# Tuning a nanobody against a Knr4/Smi1-like protein

The target is a Knr4/Smi1-like domain-containing protein from Bacillales.

Target sequence: MSIELILSSLNKRLGKEKTITIQRENGEIINVTCDWNNPVTDQELKEFSLKTSHILPKDFYAFLKLCNGGKLFSEGMDYFELFNIKEMLNYLNEYDTDINYYKSAYDKSWYMIGYYKGYGDYLFIDSEKVANCEDDYLIYVQVGDIQRLSMNFETWLDRFIVAQGARYWLW

Starting nanobody, numbered sequentially rather than by an antibody scheme: QVQLQESGGGLVQAGGSLRLSCAASGSYSDGFLRTWYRQAPGKQREWVATMNASGRTIYASSVEGRFTLSRDNAKNTVYLQMNSLKPEDTAVYYCNLGDFEIRYWGQGTQVTVSS

Predicted structure:
Amino acid sequence: MSIELILSSLNKRLGKEKTITIQRENGEIINVTCDWNNPVTDQELKEFSLKTSHILPKDFYAFLKLCNGGKLFSEGMDYFELFNIKEMLNYLNEYDTDINYYKSAYDKSWYMIGYYKGYGDYLFIDSEKVANCEDDYLIYVQVGDIQRLSMNFETWLDRFIVAQGARYWLW
Amino acid sequence: QVQLQESGGGLVQAGGSLRLSCAASGSYSDGFLRTWYRQAPGKQREWVATMNASGRTIYASSVEGRFTLSRDNAKNTVYLQMNSLKPEDTAVYYCNLGDFEIRYWGQGTQVTVSS
Repeated sequence: MSIELILSSLNKRLGKEKTITIQRENGEIINVTCDWNNPVTDQELKEFSLKTSHILPKDFYAFLKLCNGGKLFSEGMDYFELFNIKEMLNYLNEYDTDINYYKSAYDKSWYMIGYYKGYGDYLFIDSEKVANCEDDYLIYVQVGDIQRLSMNFETWLDRFIVAQGARYWLW
Repeated sequence: QVQLQESGGGLVQAGGSLRLSCAASGSYSDGFLRTWYRQAPGKQREWVATMNASGRTIYASSVEGRFTLSRDNAKNTVYLQMNSLKPEDTAVYYCNLGDFEIRYWGQGTQVTVSS
């Protein structure tokens, strides 16, 4: 399923108020919001290319051309954030964050694309995998565990939406 | 139209060094990346290293510490310095220039590392 179809399908469910009712893993029924940023600009993409040698996969590039990140399944302080491209650059440059905790396990080819607020988990892309046209380029990092996901961004996002924001890759 | 010309390949004994060159001609975006790939007989093409227009580099894990990218802006040329060569490095090395949407390829240069 293409990124365009995934986003179109979710947006129909959200409606004008950008809200949807979901069931969390613990059975709780709540109303959450999903809010997408405007598309990435050519200047922002150029800045990424000038400030890093990291490689955007085809499907993630297509996503950015439609939405430069966003916040998914937001309720209060709990949400999954997909970073805009400027935020991705900021996190590459050694800011005081939990990323330093993982620095010894952090490969130089990885770059952060998202953060699950509430859990404190991070989503990365591995540029080496992307450059070799391999589909298993996503890495999920939580305290004490690093998991290479066996999927590309398009598949990950589709399943994440179907799972209503659950961390289904841990099941 | 952009054209790429690789040179500097050859035969070298294990532990030796070679420097590959990739000269670019024509007009292209300053956001384009310069990338080296290699392909050994019977294997899939493998990414080696990438340099952006600002000179920032990233390397495949198999070559990091042994290979170094550099450039000469006056000659519009990117170099791949290959040290501590191993027989596993034997391949045709290809230079590539572009972004996600547009890619230009050189014809390749053979590197052979004898044991």

All structures and outcomes here are computed predictions, not laboratory measurements.

## Lysine in place of Ser54

The binder's Ser54, in CDR2, hydrogen-bonds to the backbone of target Leu50. Is predicted binding impaired by lysine here?

Not at all; it is enhanced, and this design becomes the baseline. Lys54 gives up the hydrogen bond and rests against Leu50. The long hydrocarbon stem of lysine probably suits that greasy neighbour better than a small hydroxyl does.

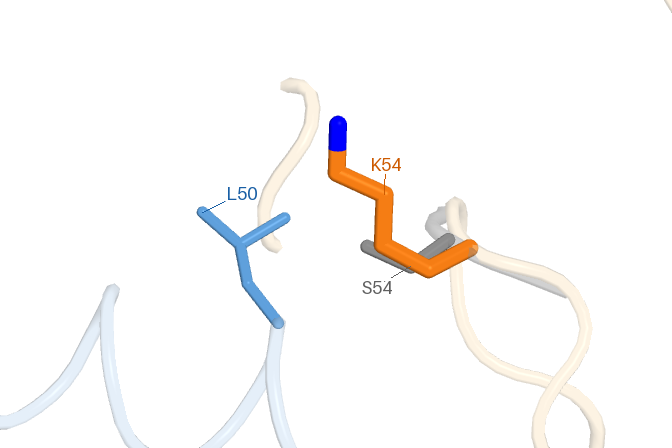
Lysine in place of Ser54 beside target Leu50, with the old side chain gray, the new one orange and the target blue. Throughout, dashed lines are the polar contacts of just the one model drawn; the discussion ignores those that don't recur across predictions.

## Isoleucine in place of Thr50, methionine in place of Arg56, leucine in place of Phe100

In the binder's CDR2, Thr50 grazes target Ser53 and Ile55, while Arg56 lies against target Lys51 and hydrogen-bonds to its backbone. Phe100, in CDR3, rests on target Leu56 and Tyr61. True or false: these three mutations strengthen predicted binding.

False; it gets far weaker, and the baseline stands. No reliable bound arrangement emerges, so there are no new contacts to read, and no single mutation can be blamed.

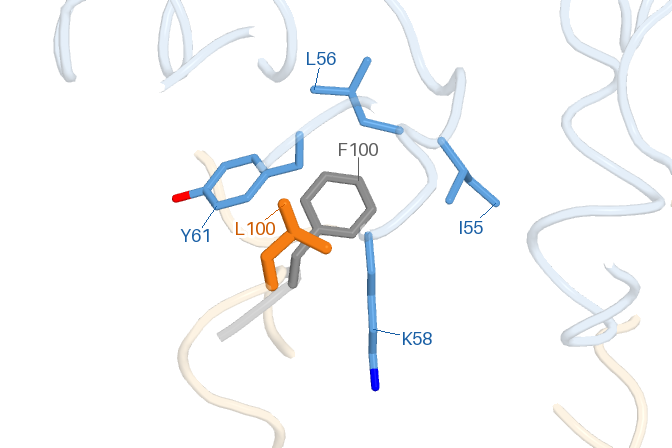
Leucine in place of Phe100, overlaid on the earlier pose, with target Ile55, Leu56, Lys58 and Tyr61.

## Isoleucine in place of Arg56

This round changes only the binder's Arg56, with its hydrogen bond and packing at target Lys51. Is modelled complex formation favoured or disfavoured by isoleucine?

Favoured, and Ile56 joins the baseline. It nestles against target Lys51 and Thr52, and the backbones of both Ile56 and binder Asn52 gain hydrogen bonds to target Ser53. A compact, uncharged side chain may let the loop settle closer while removing a positive charge from beside a lysine.

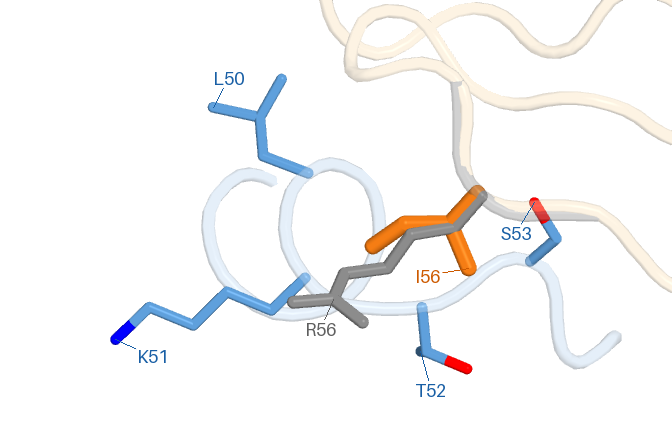
Isoleucine in place of Arg56, with target Leu50, Lys51, Thr52 and Ser53.

## Lysine in place of Phe32, leucine in place of Ile58, tyrosine in place of Phe100

The binder's Phe32, in CDR1, has no lasting contact with the target. Ile58, in CDR2, leans on target Ser53, and Phe100 now sits against target Lys58 and Tyr61. Weaker or stronger: predicted binding with all three mutations?

Neither, so the baseline is kept. Lys32 also stays clear of the target, Leu58 reaches target Ser53, His54 and Ser109, and Tyr100 lies on target Leu56 and Tyr61. The backbone of binder Gly31 gains a hydrogen bond to target Ser49. A level result could conceal gains and losses that cancel.

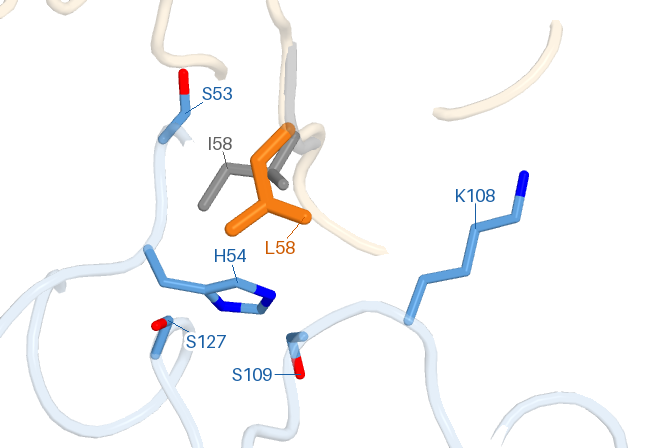
Leucine in place of Ile58, with target Ser53, His54, Lys108, Ser109 and Ser127.

## Aspartate in place of Ser29

The binder's Ser29, in CDR1, holds no steady contact with the target. Would you rate aspartate here as positive, negative or null for predicted affinity?

Strongly negative, most likely, and it is dropped. Yet Asp29 forms a salt bridge with target Lys46, and the backbone of binder Gly31 bonds to target Ser49. These contacts do not explain the loss. One possibility is that a second acid beside binder Asp30, which already pairs with Lys46, strains the loop.

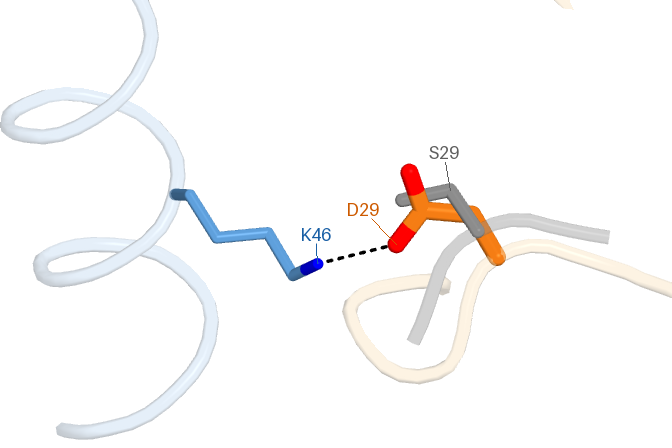
Aspartate in place of Ser29, with target Lys46.

## Aspartate in place of Lys54

The binder's Lys54 rests against target Leu50. Is predicted binding impaired by aspartate here?

Yes, severely, so lysine stays. Asp54 hardly reaches Leu50. It offers little hydrocarbon for packing, and its negative charge may be unwelcome near the backbone carbonyls at the end of the target's helix.

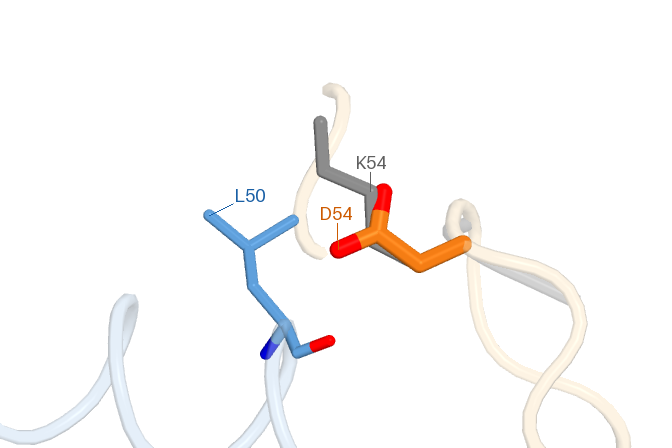
Aspartate in place of Lys54, with target Leu50.

## Lysine in place of Phe32

The binder's Phe32, which makes no persistent target contact, now changes by itself. True or false: lysine here strengthens predicted binding.

False; it gets much weaker, and Phe32 is retained. Lys32 makes no contact either, so the interface offers no explanation; the ring may support the shape of CDR1. Since this mutation comes out level when accompanied by Leu58 and Tyr100, that pair may be offsetting its cost.

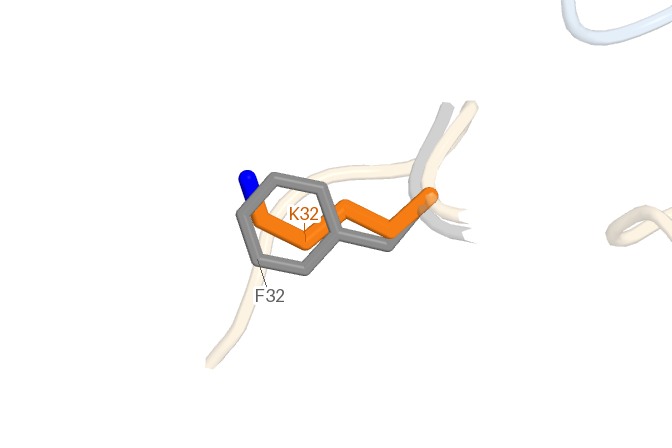
Lysine in place of Phe32, with no target residue near enough to draw.

## Methionine in place of Asp30, glutamate in place of Gly31, phenylalanine in place of Asn52

In CDR1, the binder's Asp30 pairs with target Lys46, and Gly31 brushes target Lys46 and Ser49. Its Asn52, in CDR2, hydrogen-bonds to the target backbone at Ser49, Leu50 and Thr52, and through its own backbone to Ser53. Is modelled complex formation favoured or disfavoured by these mutations?

Heavily disfavoured, and none is kept. The binder finds no dependable placement. Removing both a salt bridge and a hydrogen-bonding hub is a plausible cause, though their shares cannot be separated.

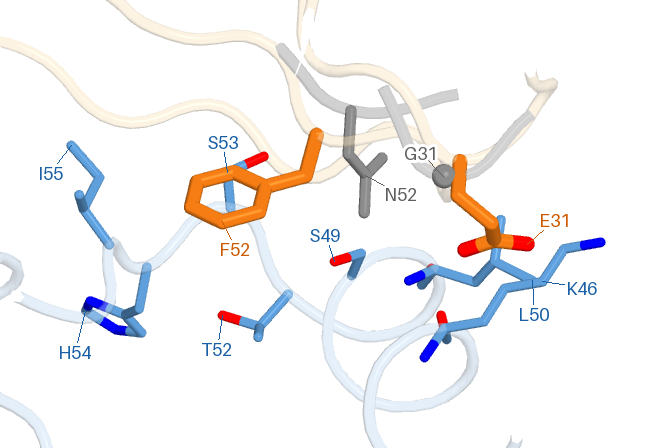
Phenylalanine in place of Asn52 and glutamate in place of Gly31, overlaid on the earlier pose, with target Lys46, Ser49, Leu50 and Thr52 through Ile55.

## Leucine in place of Asn52

Here the only change is to the binder's Asn52, which bonds to target Ser49, Leu50, Thr52 and Ser53. Weaker or stronger: predicted binding with leucine?

Far weaker, with no trustworthy complex, so Asn52 stays. Leucine is similar in size, but its side chain cannot hydrogen-bond. This pocket of target backbone probably needs asparagine's amide.

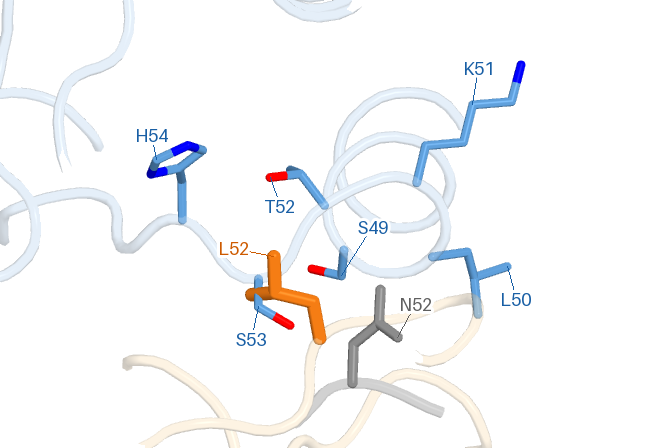
Leucine in place of Asn52, overlaid on the earlier pose, with target Ser49 through His54.

## Glycine in place of Lys54

The binder's Lys54 still covers target Leu50. Is glycine here positive, negative or null for predicted affinity?

Negative, most likely, and the baseline holds. Gly54 loses touch with the target, although binder Phe100 picks up target Leu45. Lysine outperforms serine, aspartate and glycine alike, which suggests that reaching across Leu50 matters.

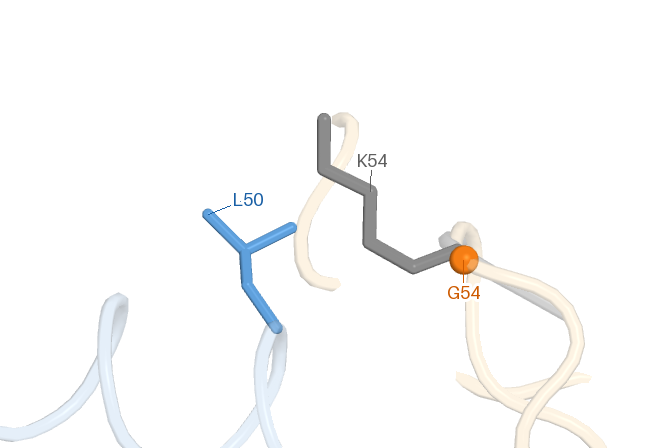
Glycine in place of Lys54, with target Leu50.

## Asparagine in place of Asp30, isoleucine in place of Phe100, histidine in place of Glu101

The binder's Asp30 forms a salt bridge with target Lys46. In CDR3, Phe100 rests on target Lys58 and Tyr61, and Glu101 hydrogen-bonds to that tyrosine. Is predicted binding impaired by the three mutations?

Yes, greatly, and they are discarded. No convincing bound structure appears. Two acids and an aromatic ring vanish together, perhaps loosening CDR1 and CDR3 at once.

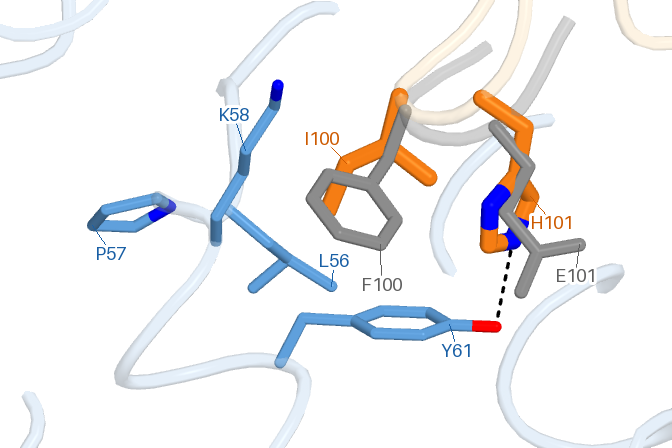
Isoleucine in place of Phe100 and histidine in place of Glu101, with target Leu56, Pro57, Lys58 and Tyr61.

## Leucine in place of Gly31

The binder's Gly31 only skims target Lys46 and Ser49. True or false: leucine here strengthens predicted binding.

False; it gets weaker, so glycine remains. Leu31 does press against target Lys46 and Leu50, but binder Asp30 loses its salt bridge to Lys46, and binder Glu101 its hydrogen bond to target Tyr61. The added bulk seems to displace contacts worth more than those it makes.

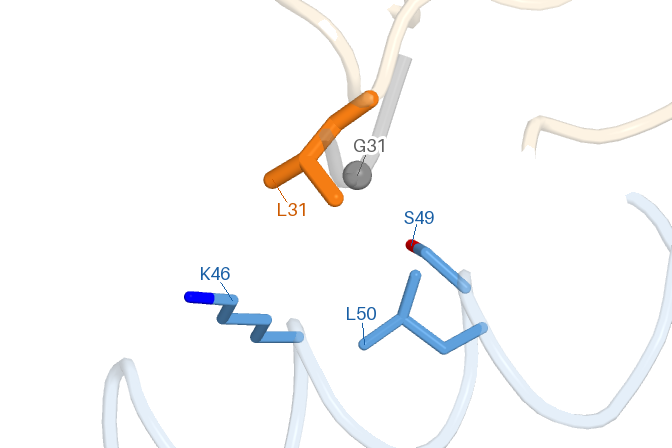
Leucine in place of Gly31, with target Lys46, Ser49 and Leu50.

## Leucine in place of Arg34, leucine in place of Ile58, tyrosine in place of Phe100

The binder's Arg34, in CDR1, has no regular target contact. Ile58 touches target Ser53, and Phe100 touches target Lys58 and Tyr61. Is modelled complex formation favoured or disfavoured by this combination?

Favoured, and all three enter the baseline. Leu34 remains out of contact, Leu58 spreads across target Ser53, His54 and Ser109, and Tyr100 lies against target Leu56 and Tyr61. Leucine's branch sits farther out than isoleucine's, which may explain its wider reach. The result fits the earlier hint that Leu58 and Tyr100 help, but none of the three is tested alone.

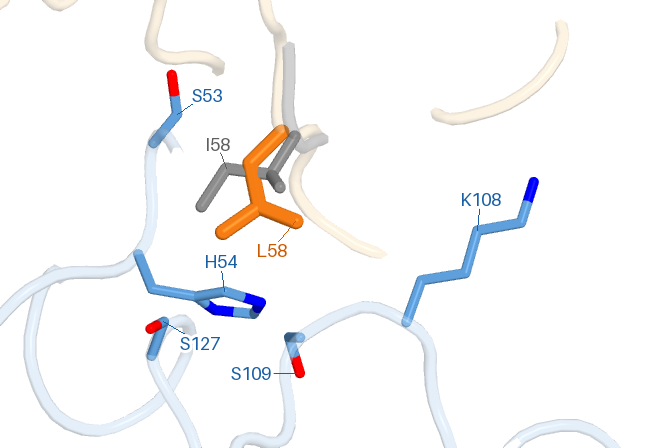
Leucine in place of Ile58, with target Ser53, His54, Lys108, Ser109 and Ser127.

## Leucine in place of Tyr59

The binder's Tyr59, in CDR2, keeps no consistent hold on the target. Weaker or stronger: predicted binding with leucine?

Neither, and the baseline keeps its tyrosine. Leu59 is equally uninvolved, and neighbouring Leu58 loses its contact with target Ser109 at little apparent cost.

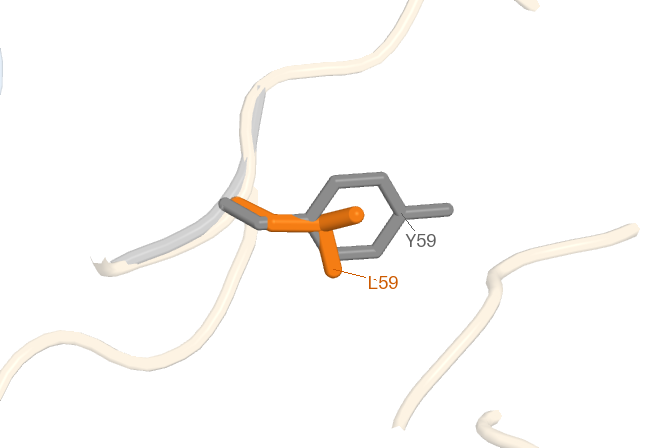
Leucine in place of Tyr59, with no target residue near enough to draw.

## Glutamate in place of Asp30, aspartate in place of Asn52, glycine in place of Ala53

The binder's Asp30 pairs with target Lys46, Asn52 bonds to the target's Ser49 to Ser53 stretch, and Ala53, in CDR2, lightly touches target Leu50. Are these mutations positive, negative or null for predicted affinity?

Strongly negative, most likely; no credible complex forms, and the baseline is unchanged. Aspartate has asparagine's shape but cannot donate hydrogen bonds to backbone carbonyls. That makes Asp52 a natural suspect, though the other two mutations may contribute.

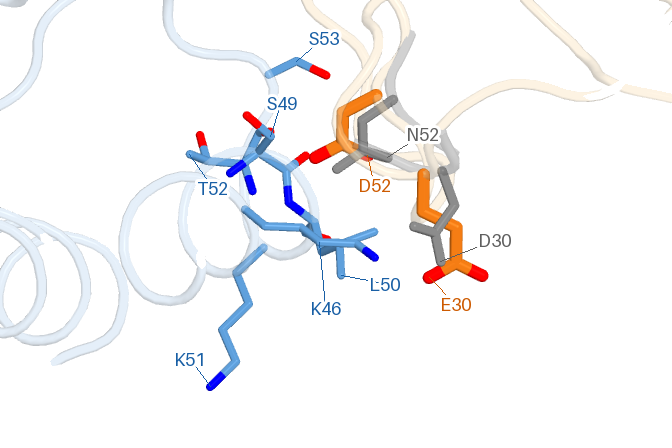
Aspartate in place of Asn52 and glutamate in place of Asp30, overlaid on the earlier pose, with target Lys46 and Ser49 through Ser53.

## Methionine in place of Ala53, aspartate in place of Leu58, glutamate in place of Tyr59

The binder's Ala53 grazes target Leu50, Leu58 lies on target Ser53, His54 and Ser109, and Tyr59 makes no lasting contact. Is predicted binding impaired by this set?

Yes, and it is not carried forward. Met53 still only grazes Leu50. Asp58 hydrogen-bonds to target His54 and, through its backbone, to target Ser53, while Glu59 forms a salt bridge with target Lys108. However, binder Asn52 and Ile56 both lose their backbone bonds to Ser53. The new polar contacts apparently do not repay those bonds and the lost packing.

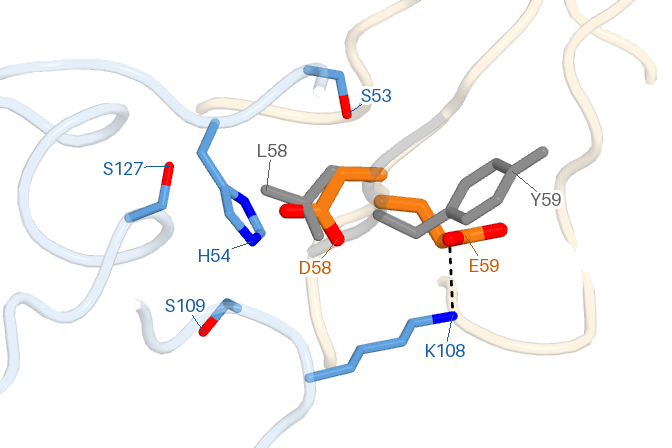
Aspartate in place of Leu58 and glutamate in place of Tyr59, with target Ser53, His54, Lys108, Ser109 and Ser127.

## Arginine in place of Asp30

The binder's Asp30, the salt-bridge partner of target Lys46, now changes alone. True or false: arginine here strengthens predicted binding.

False; it gets weaker, and Asp30 stays. Arg30 makes only glancing contact with target Lys46 and Leu50. Reversing the charge probably turns an attraction into a repulsion.

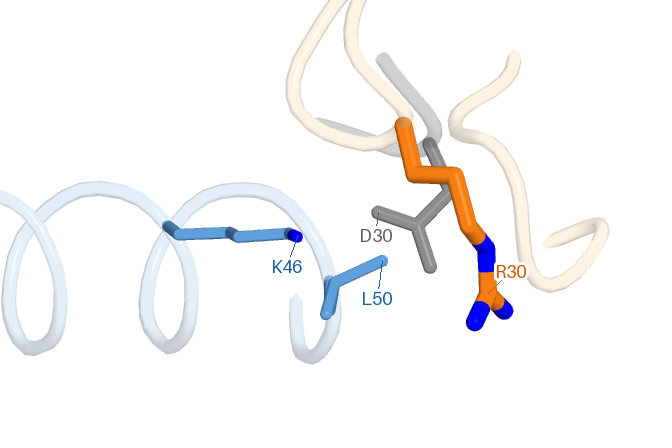
Arginine in place of Asp30, with target Lys46 and Leu50.

## What this target wants from a binder

The best design carries Leu34, Lys54, Ile56, Leu58 and Tyr100. It is predicted to bind far better than the starting nanobody, with a confidently modelled interface.

Its sequence: QVQLQESGGGLVQAGGSLRLSCAASGSYSDGFLLTWYRQAPGKQREWVATMNAKGITLYASSVEGRFTLSRDNAKNTVYLQMNSLKPEDTAVYYCNLGDYEIRYWGQGTQVTVSS

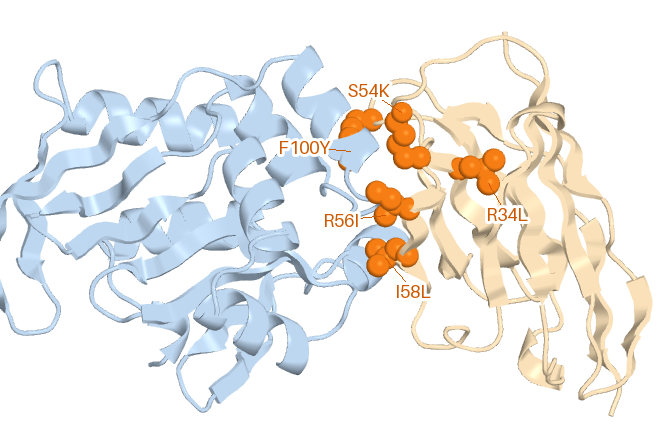
The whole final complex, with the target pale blue, the binder pale orange and the side chains that differ from the start as orange spheres.

The predictions favour a CDR2 fitted closely to the target's Ser49 to His54 stretch. Binder position 52 wants asparagine, to hydrogen-bond with the target backbone. Around it, hydrocarbon packing does well: long lysine at 54 against target Leu50, isoleucine at 56 against target Lys51 and Thr52, and probably leucine at 58 against target Ser53 and His54.

On the flanks, they favour aspartate at binder position 30 for target Lys46, with glycine beside it. An aromatic ring at 100 and glutamate at 101 appear to suit target Tyr61, though neither position is changed alone. The framework also contributes contacts that no round tests: Trp47 with target Glu128, Ala131 and Asn132, Ser61 with target Glu128, and Glu64 with target Lys108.

The predictions argue against replacing the binder's Asn52, putting aspartate at 29 or 54, reversing the charge at 30, or adding bulk at 31. They also counsel care with residues like Phe32 that seem idle, and with new contacts that displace established hydrogen bonds.